User: The target is a DUF4174 domain-containing protein from a Rhodospirillales bacterium.

Target sequence: MLWITGLLGILITSPLIGSTEVNLDLMENYLWKNRILLVFSPTQKNPHLLNQRSWISKNRPGFDDRHLLVFEIVNNNVLLRLGVSAVKHNASVLRSQFSVKKDQFRSILIGKDGTIKYDRPIPVDPCYLFGLIDLMPMRRQEIYNNSEFVGCIE

Starting nanobody, numbered sequentially along the chain: QVQLVESGGGLVQAGGSLRLSCAVSGRTSNRVAGGWFRQAPGKEREFVAGITIRKGSTYVADSAKGRFTISRDNAKNSVYLQMDSLKPEDTALYYCAAVRPERDESTGIIYFSVYWGQGTQVTVSS

In silico complex, binder last:
């Protein structure tokens, strides 16, 4: 590319002070404290979303034990399905940040270190999800320091 | 490239204090979070404390809560760990970590990468 537009240059430097071009609020509020499952869906009736919700509801203690927040991004709204947070998030910003089209379902797991651990266009089975999390360094530290282990419910 | 250099480790008696420093250089204009991890011989690396660079929000692991304080100096691109009331079980190699936003050029997705220093030894004697 011989030319980078001023808009592209601005986007590349969006992490500068006070910028909203690349939204860092997800990291600024949850880094080191929570793991995050982002569930993107085009509609409230999407079959993948309904399946994901059913799986999450059966496994709430396991999500809580792993400090795992669940945000649903459906149409133009962001809902905290599971966990505790007072922070409001914007659906279009999150879709842009993760390159999720409005007609697309996606499940994305973000670790406590802020890195993406899982990203698929299908719902994630909590047993698989917990298996991934339980191998992570900070999770192994949590398990070692806590004599009680909360498994998944199939 | 992002480079991290830890300093301030050493030998200290139980009950004593140490202050660890982590100087971050290279491409530091991107927002980063800072953190401290430690690894004792034969054990896995464990989280000690973390701080967000812009907001300065902190989180300290339960094993260090009330004893360790993390801070940053954005002008010096540095992160610090003040360690008080040290115990022999705090003996470990302490690693600084930095988190930087990245863009995947093929997908446009923003993700975060973690960069590590070489570590500084802390030894707490009885």
């Amino acid at each position: 590319m011989l030319w980078i537009t001023g808009l592209l240059g601005i986007l590349i430097t969006s992490p500068l002070i006070g910028s909203t071009e690349v939204n860092l609020d997800l990291m600024e509020n949850y880094l080191w404290k929570n793991r995050i499952l982002l569930v993107f869906s085009p509609t409230q009736k999407n079959p993948h979303l309904l399946n994901q919700r059913s799986w999450i509801s059966k496994n709430r203690p396991g999500f809580d034990d792993r400090h795992l927040l669940v945000f649903e991004i459906v149409n133009n709204n962001v809902l905290l399905r599971l966990g505790v947070s007072a922070v409001k998030h914007n659906a279009s910003v999150l879709r842009s940040q993760f390159s999720v089209k409005k007609d697309q379902f996606r499940s994305i797991l973000i670790g406590k270190d802020g890195t993406i651990k899982y990203d698929r266009p299908i719902p994630v089975d909590p047993c698989y999800l917990f298996g991934l999390i339980d191998l992570m360094p900070m999770r192994r530290q949590e398990i070692y320091n806590n004599s009680e282990f909360v498994g998944c419910i199939e | 490239q992002v480079q991290l250099v830890e300093s301030g480790g050493g030998l200290v008696q139980a009950g004593g204090s140490l202050r660890l420093s982590c100087a971050v250089s290279g491409r530091t204009s991107n927002r980063v979070a800072g953190g401290w991890f430690r690894q004792a011989p034969g054990k896995e690396r464990e989280f000690v404390a973390g701080i967000t660079i812009r907001k300065g929000s902190t989180y300290v692991a339960d094993s260090a809560k009330g004893r360790f304080t993390i801070s940053r100096d954005n002008a010096k691109n540095s992160v610090y760990l003040q360690m008080d009331s040290l115990k022999p079980e705090d003996t470990a190699l302490y690693y600084c970590a930095a988190v930087r936003p990245e863009r995947d050029e093929s997908t446009g997705i923003i993700y975060f990468s973690v960069y590590w220093g070489q570590g500084t030894q802390v030894t707490v004697s009885s």

Reply: The structures and binding effects discussed here are computed, and confirming them would take experiments.

User: Does swapping the binder's Glu102 to Gln weaken binding, as my colleague thinks?

Reply: No, predicted binding is comparable, so the starting design remains the reference. Neither residue makes a lasting target contact from this CDR3 position, which may be why the charge matters little.

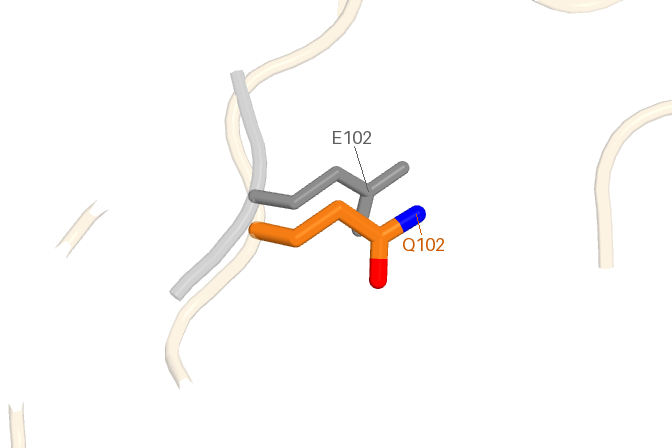
Glu102 to Gln, with the old side chain gray and the new one orange; target residues, blue elsewhere, are too distant to appear. Each close-up shows one of several predicted models, with close polar atoms joined by dashes; the text goes by what most predictions agree on, which may be fewer bonds.

User: Are Gly35 to Gln, Ile51 to Phe and Lys55 to Asp expected to increase affinity?

Reply: No, a large decrease is expected. In the reference, CDR2's Lys55 lies against target Glu28 and forms a backbone hydrogen bond with it, Ile51 grazes target Trp32, and CDR1's Gly35 has no stable contact. Aspartate might repel Glu28, but the variant cannot be placed reliably, and any of the swaps could be responsible.

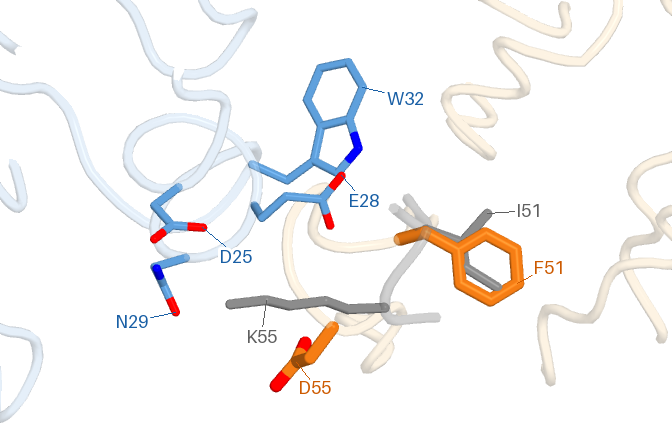
Lys55 to Asp and Ile51 to Phe, overlaid on the reference pose near target Glu28, Asn29 and Trp32.

User: What happens with Gly50 to Val and Gly108 to Thr?

Reply: Predicted binding goes down. Gly50 in CDR2 just reaches target Trp32, while Gly108 in CDR3 skims target Gln97 and Ser99. Branched side chains may crowd either spot, though no dependable pose shows this.

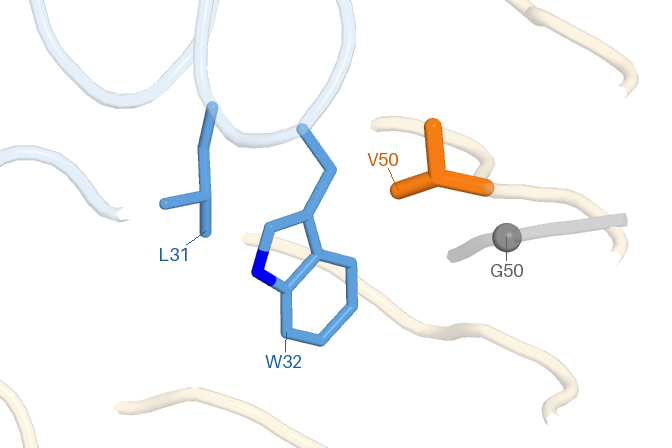
Gly50 to Val beside target Leu31 and Trp32.

User: Would Ser57 to Asp, Glu102 to Gln and Ile109 to Met make a stronger or weaker binder?

Reply: Much stronger, by prediction, and this becomes the reference. In CDR3, Ile109 only brushes the target, whereas Met109 settles against target Phe98 and Ile116. CDR2's position 57 still grazes target Glu28, and 102 stays out of contact. Flexible methionine plausibly reaches the hydrophobic patch better, although its effect is not isolated.

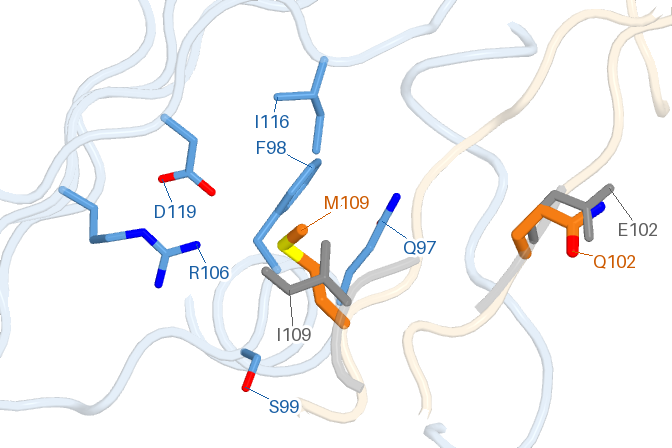
Ile109 to Met and Glu102 to Gln, with target Gln97, Phe98 and Ile116.

User: My colleague and I disagree about Thr52 to Asn with Arg54 to Tyr. How does it compare with the reference?

Reply: It is predicted to bind more poorly. Both CDR2 positions still rest on target Glu28. Asn52 adds hydrogen bonds to the target backbone at Met27 and Glu28, and Tyr54 and binder Pro101 reach target Leu24. However, Arg54's backbone hydrogen bond to Glu28 disappears and the pose shifts. Losing a positive charge near that glutamate may outweigh the gains.

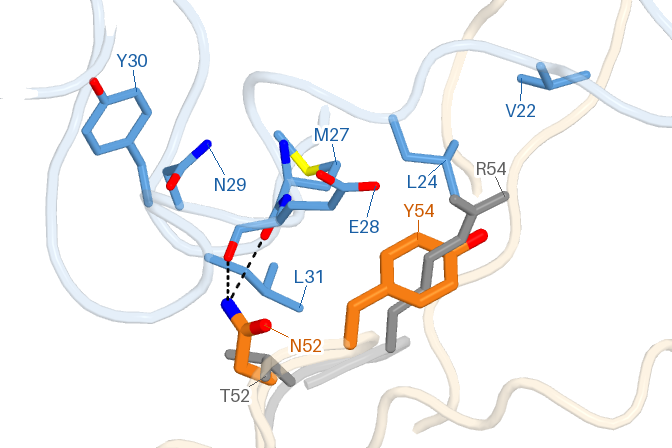
Thr52 to Asn and Arg54 to Tyr near target Leu24, Met27 and Glu28.

User: Should Pro101 to Ala, Asp104 to Ser and Met109 to Ile raise affinity?

Reply: No, a large drop is expected, with no reliable pose. These CDR3 swaps remove the methionine lying on target Phe98 and Ile116, a proline grazing target Val22, and an aspartate without steady contact. Poorer packing or a floppier loop could contribute.

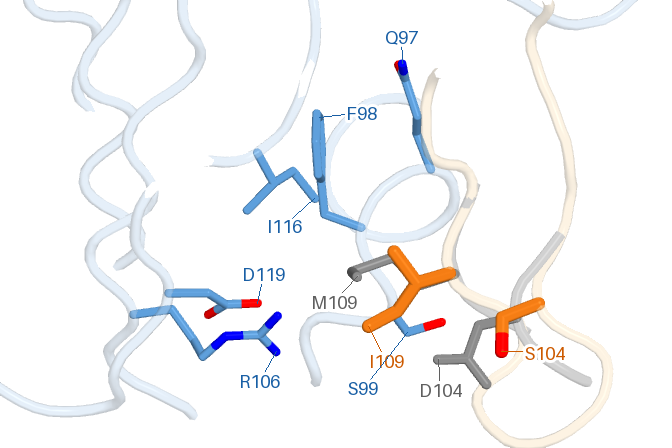
Met109 to Ile and Asp104 to Ser, with target Phe98 and Ile116.

User: What do Gly50 to Tyr, Ile53 to Leu and Tyr59 to Gly, all in CDR2, do to binding?

Reply: It is predicted to fall sharply. The reference has Tyr59 against target Trp32 and Lys33, Gly50 beside that tryptophan, and a backbone hydrogen bond between Ile53 and target Glu28. Removing one ring and inserting another may spoil the fit around Trp32, but the variant's placement is uncertain.

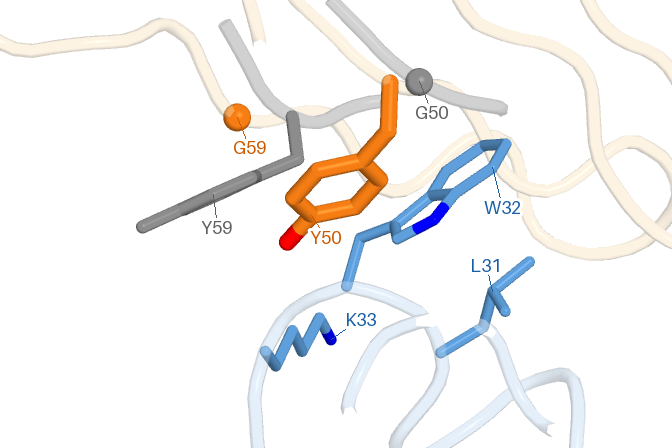
Gly50 to Tyr and Tyr59 to Gly around target Leu31, Trp32 and Lys33.

User: Would you call Ile53 to Met alone stronger or weaker?

Reply: Stronger in the predictions, making it the new reference. Position 53 loses its backbone hydrogen bond to target Glu28 and keeps no steady contact. Elsewhere, binder Tyr111 gains packing on target Ile116, while binder Ile110 loses packing on target Gln97. These contacts do not clearly explain the gain.

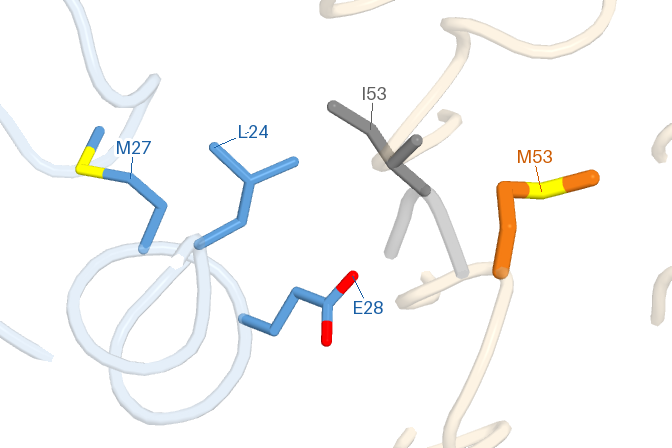
Ile53 to Met near target Leu24, Met27 and Glu28.

User: Is my colleague right that Met53 to Val binds more poorly?

Reply: Yes, according to the prediction. The pose shifts, giving binder Val53, Arg54 and Lys55 backbone hydrogen bonds to target Glu28. But Arg54 loses its salt bridge with Glu28, and binder Ala33 comes off target Trp32, losses that may cost more than the new bonds return.

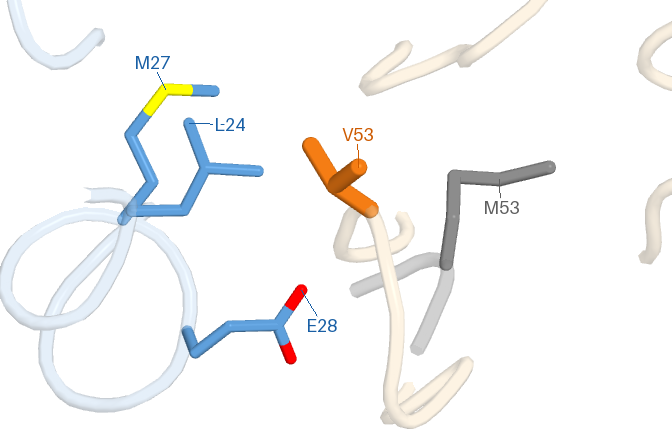
Met53 to Val near target Leu24, Met27 and Glu28.

User: Is higher affinity expected from Val99 to Tyr, Tyr111 to Trp and Val114 to Thr in CDR3?

Reply: No, much lower affinity is expected. Tyr99 touches target Leu31 as well as Trp32, and Trp111 keeps target Ile116, but Thr114 loses target Asp113. As the binder shifts, its Gly34 and Phe47 lose backbone hydrogen bonds to target Trp32 and Gln141 respectively, and its Phe37 leaves Trp32. Extra bulk may be displacing these anchors.

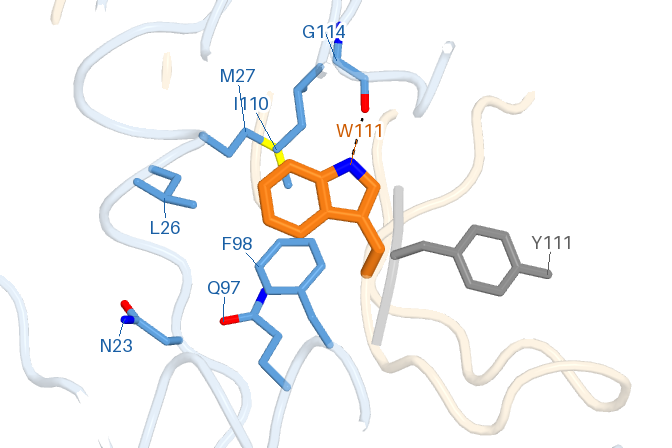
Tyr111 to Trp, with target Met27, Gln97, Phe98 and Gly114.

User: How does binding respond to Asn30 to Gly, Ala33 to Gly and Ile110 to Val?

Reply: It is predicted to go up, and this variant becomes the reference. In CDR1, position 30 stays unengaged, while 33 trades packing on target Trp32 for a light touch on Leu31. In CDR3, Val110 preserves the contact with target Val22 and the backbone pairing with Gln97. Smaller residues may let the binder reseat: its Val32, Lys55 and Pro101 gain packing, though its Tyr111 and Phe112 lose some.

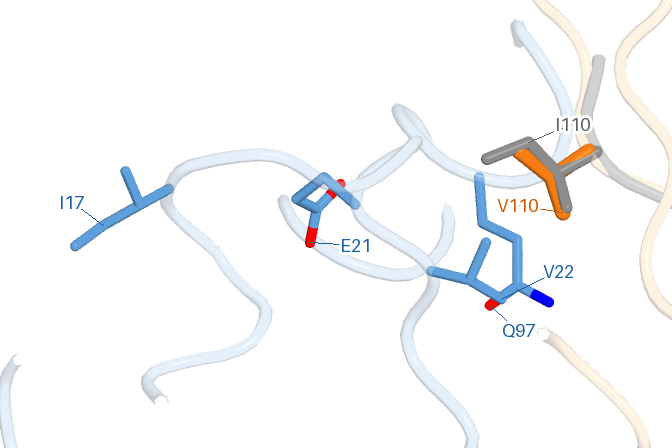
Ile110 to Val beside target Val22 and Gln97.

User: With Tyr59 to Phe, Val99 to Phe and Thr107 to Tyr, is the binder stronger or weaker?

Reply: Far weaker, as modelled, with no trustworthy pose. In the reference, Tyr59 and Val99 both touch target Trp32, and CDR3's Thr107 makes a backbone hydrogen bond with target Ser99. The missing hydroxyl at 59 or either added ring could be at fault.

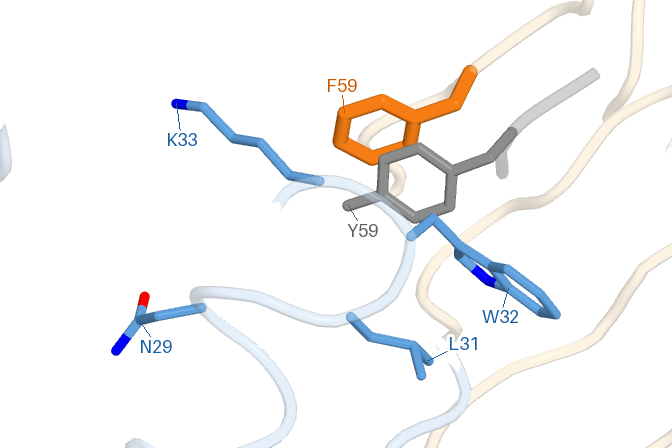
Tyr59 to Phe beside target Trp32 and Lys33.

User: My colleague wonders whether Met53 to Ile with Met109 to Ile changes binding. Your opinion?

Reply: Predicted binding is poorer. Ile53 grazes target Glu28, where methionine has no steady contact, and position 109 moves from target Phe98 to Ser99. Giving up an aromatic partner for a small polar one may hurt, but the swap at 53 also undoes an earlier gain.

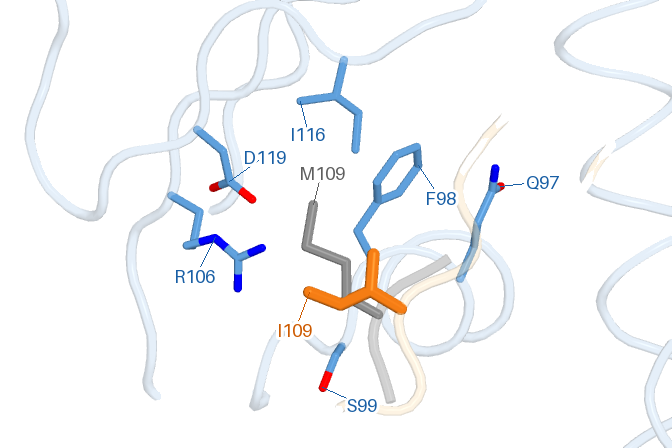
Met109 to Ile near target Phe98, Ser99 and Ile116.

User: Is Gly50 to Trp expected to increase affinity?

Reply: No, a large decrease is expected. Glycine hardly touches target Trp32, whereas tryptophan presses on target Leu31 and Trp32, with the binder in a different pose. This lone swap suggests that Trp32 needs the space glycine leaves, consistent with the valine and tyrosine variants.

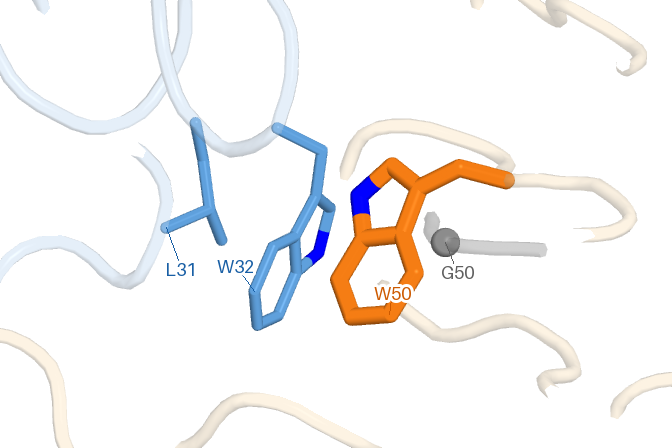
Gly50 to Trp beside target Leu31 and Trp32.

User: What happens with Gly33 to Ala, Met53 to Leu and Met109 to Ile?

Reply: Computed binding drops steeply. Position 33 still brushes target Leu31, 109 still meets target Phe98, and Leu53 gains a backbone hydrogen bond to target Glu28. The pose shifts, separating binder Val32 from target Met27 and binder Lys55 from Glu28, while binder Tyr111 and Phe112 regain packing. This partly reverses the earlier reseating, which may contribute.

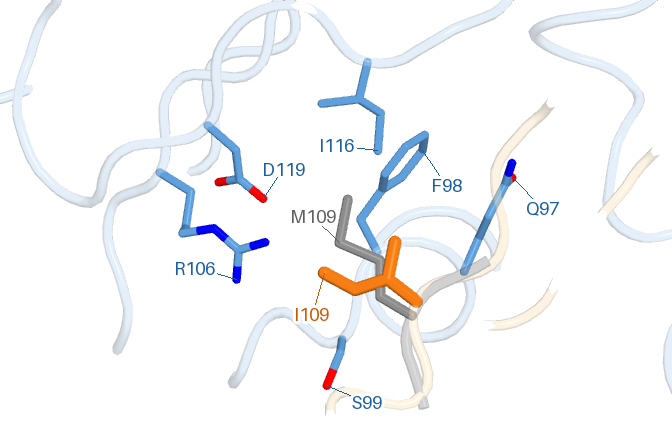
Met109 to Ile near target Phe98 and Ile116, with the reference overlaid on the new pose.

User: Would Arg31 to Phe and Arg100 to Leu give a stronger or weaker binder?

Reply: Stronger, by prediction, so both are kept. Neither position, in CDR1 and CDR3 respectively, contacts the target steadily before or after, although binder Val32 gains packing on target Glu28. The effect may be indirect, through loop shape or reduced positive charge.

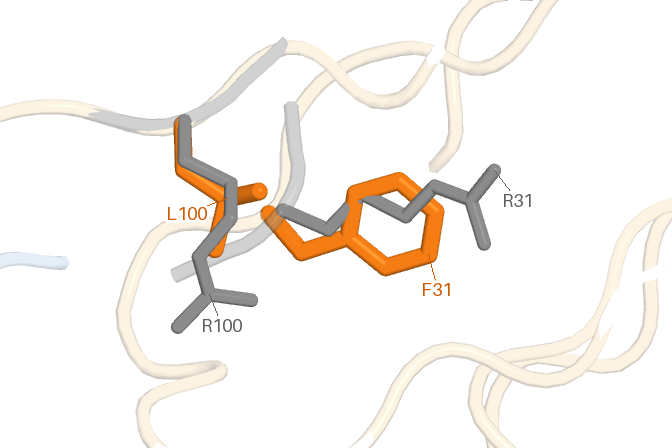
Arg31 to Phe and Arg100 to Leu, with the earlier binder overlaid on the new pose and no target residue in range.

User: Do Gly30 to Ser, Gly50 to Gln and Thr107 to Ser weaken binding, as my colleague guesses?

Reply: Yes, predicted binding is far poorer, and the pose is unresolved. In the reference, Gly30 skims target Ile17 and Leu24, Gly50 borders target Trp32, and Thr107 has its backbone hydrogen bond with target Ser99. Crowding at 50 is again plausible, though not isolated here.

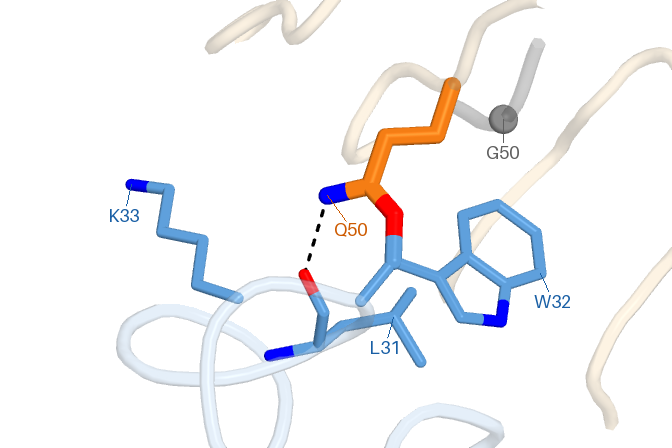
Gly50 to Gln beside target Leu31, Trp32 and Lys33.

User: Which design comes out best?

Reply: The one carrying Gly30, Phe31, Gly33, Met53, Asp57, Leu100, Gln102, Met109 and Val110. It is predicted to bind far better than the start, with a confidently modelled interface.

Its sequence: QVQLVESGGGLVQAGGSLRLSCAVSGRTSGFVGGGWFRQAPGKEREFVAGITMRKGDTYVADSAKGRFTISRDNAKNSVYLQMDSLKPEDTALYYCAAVLPQRDESTGMVYFSVYWGQGTQVTVSS

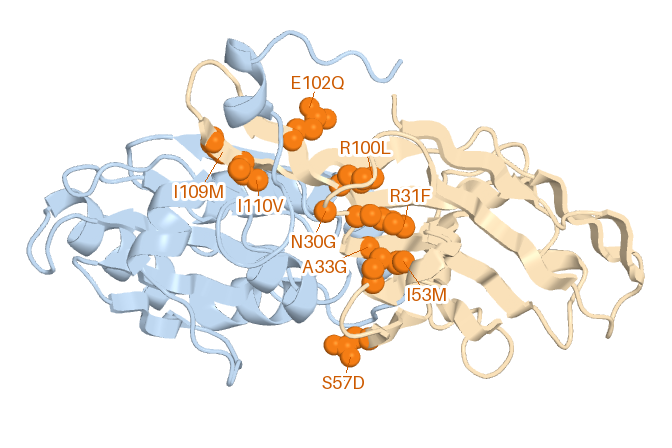
The final complex, with the target pale blue, the binder pale orange and side chains that differ from the start as orange spheres.

User: What does this target want from a binder?

Reply: The predictions favor aromatic and compact hydrophobic side chains around target Trp32, supplied by binder Phe37, Phe47, Tyr59 and Val99, with backbone hydrogen bonds at Gly34 and Ile51 and room left by Gly50. Target Glu28 appears suited to the binder's small polar Thr52 and positive Arg54 and Lys55, while framework Glu44 forms a salt bridge with target Arg140. In CDR3, flexible Met109 covers target Phe98 and Ile116, and Val110 pairs with the target backbone at Gln97. The binder's hydrophobic Val32 and Phe112 cover target Leu24 and Met27.

The predictions also prefer methionine at binder position 53, despite its lack of steady contact. They argue most clearly against bulk at 50. More tentatively, since these swaps come in groups, they disfavor aromatic rings at 99, isoleucine at 109 and losing the positive charges at 54 or 55.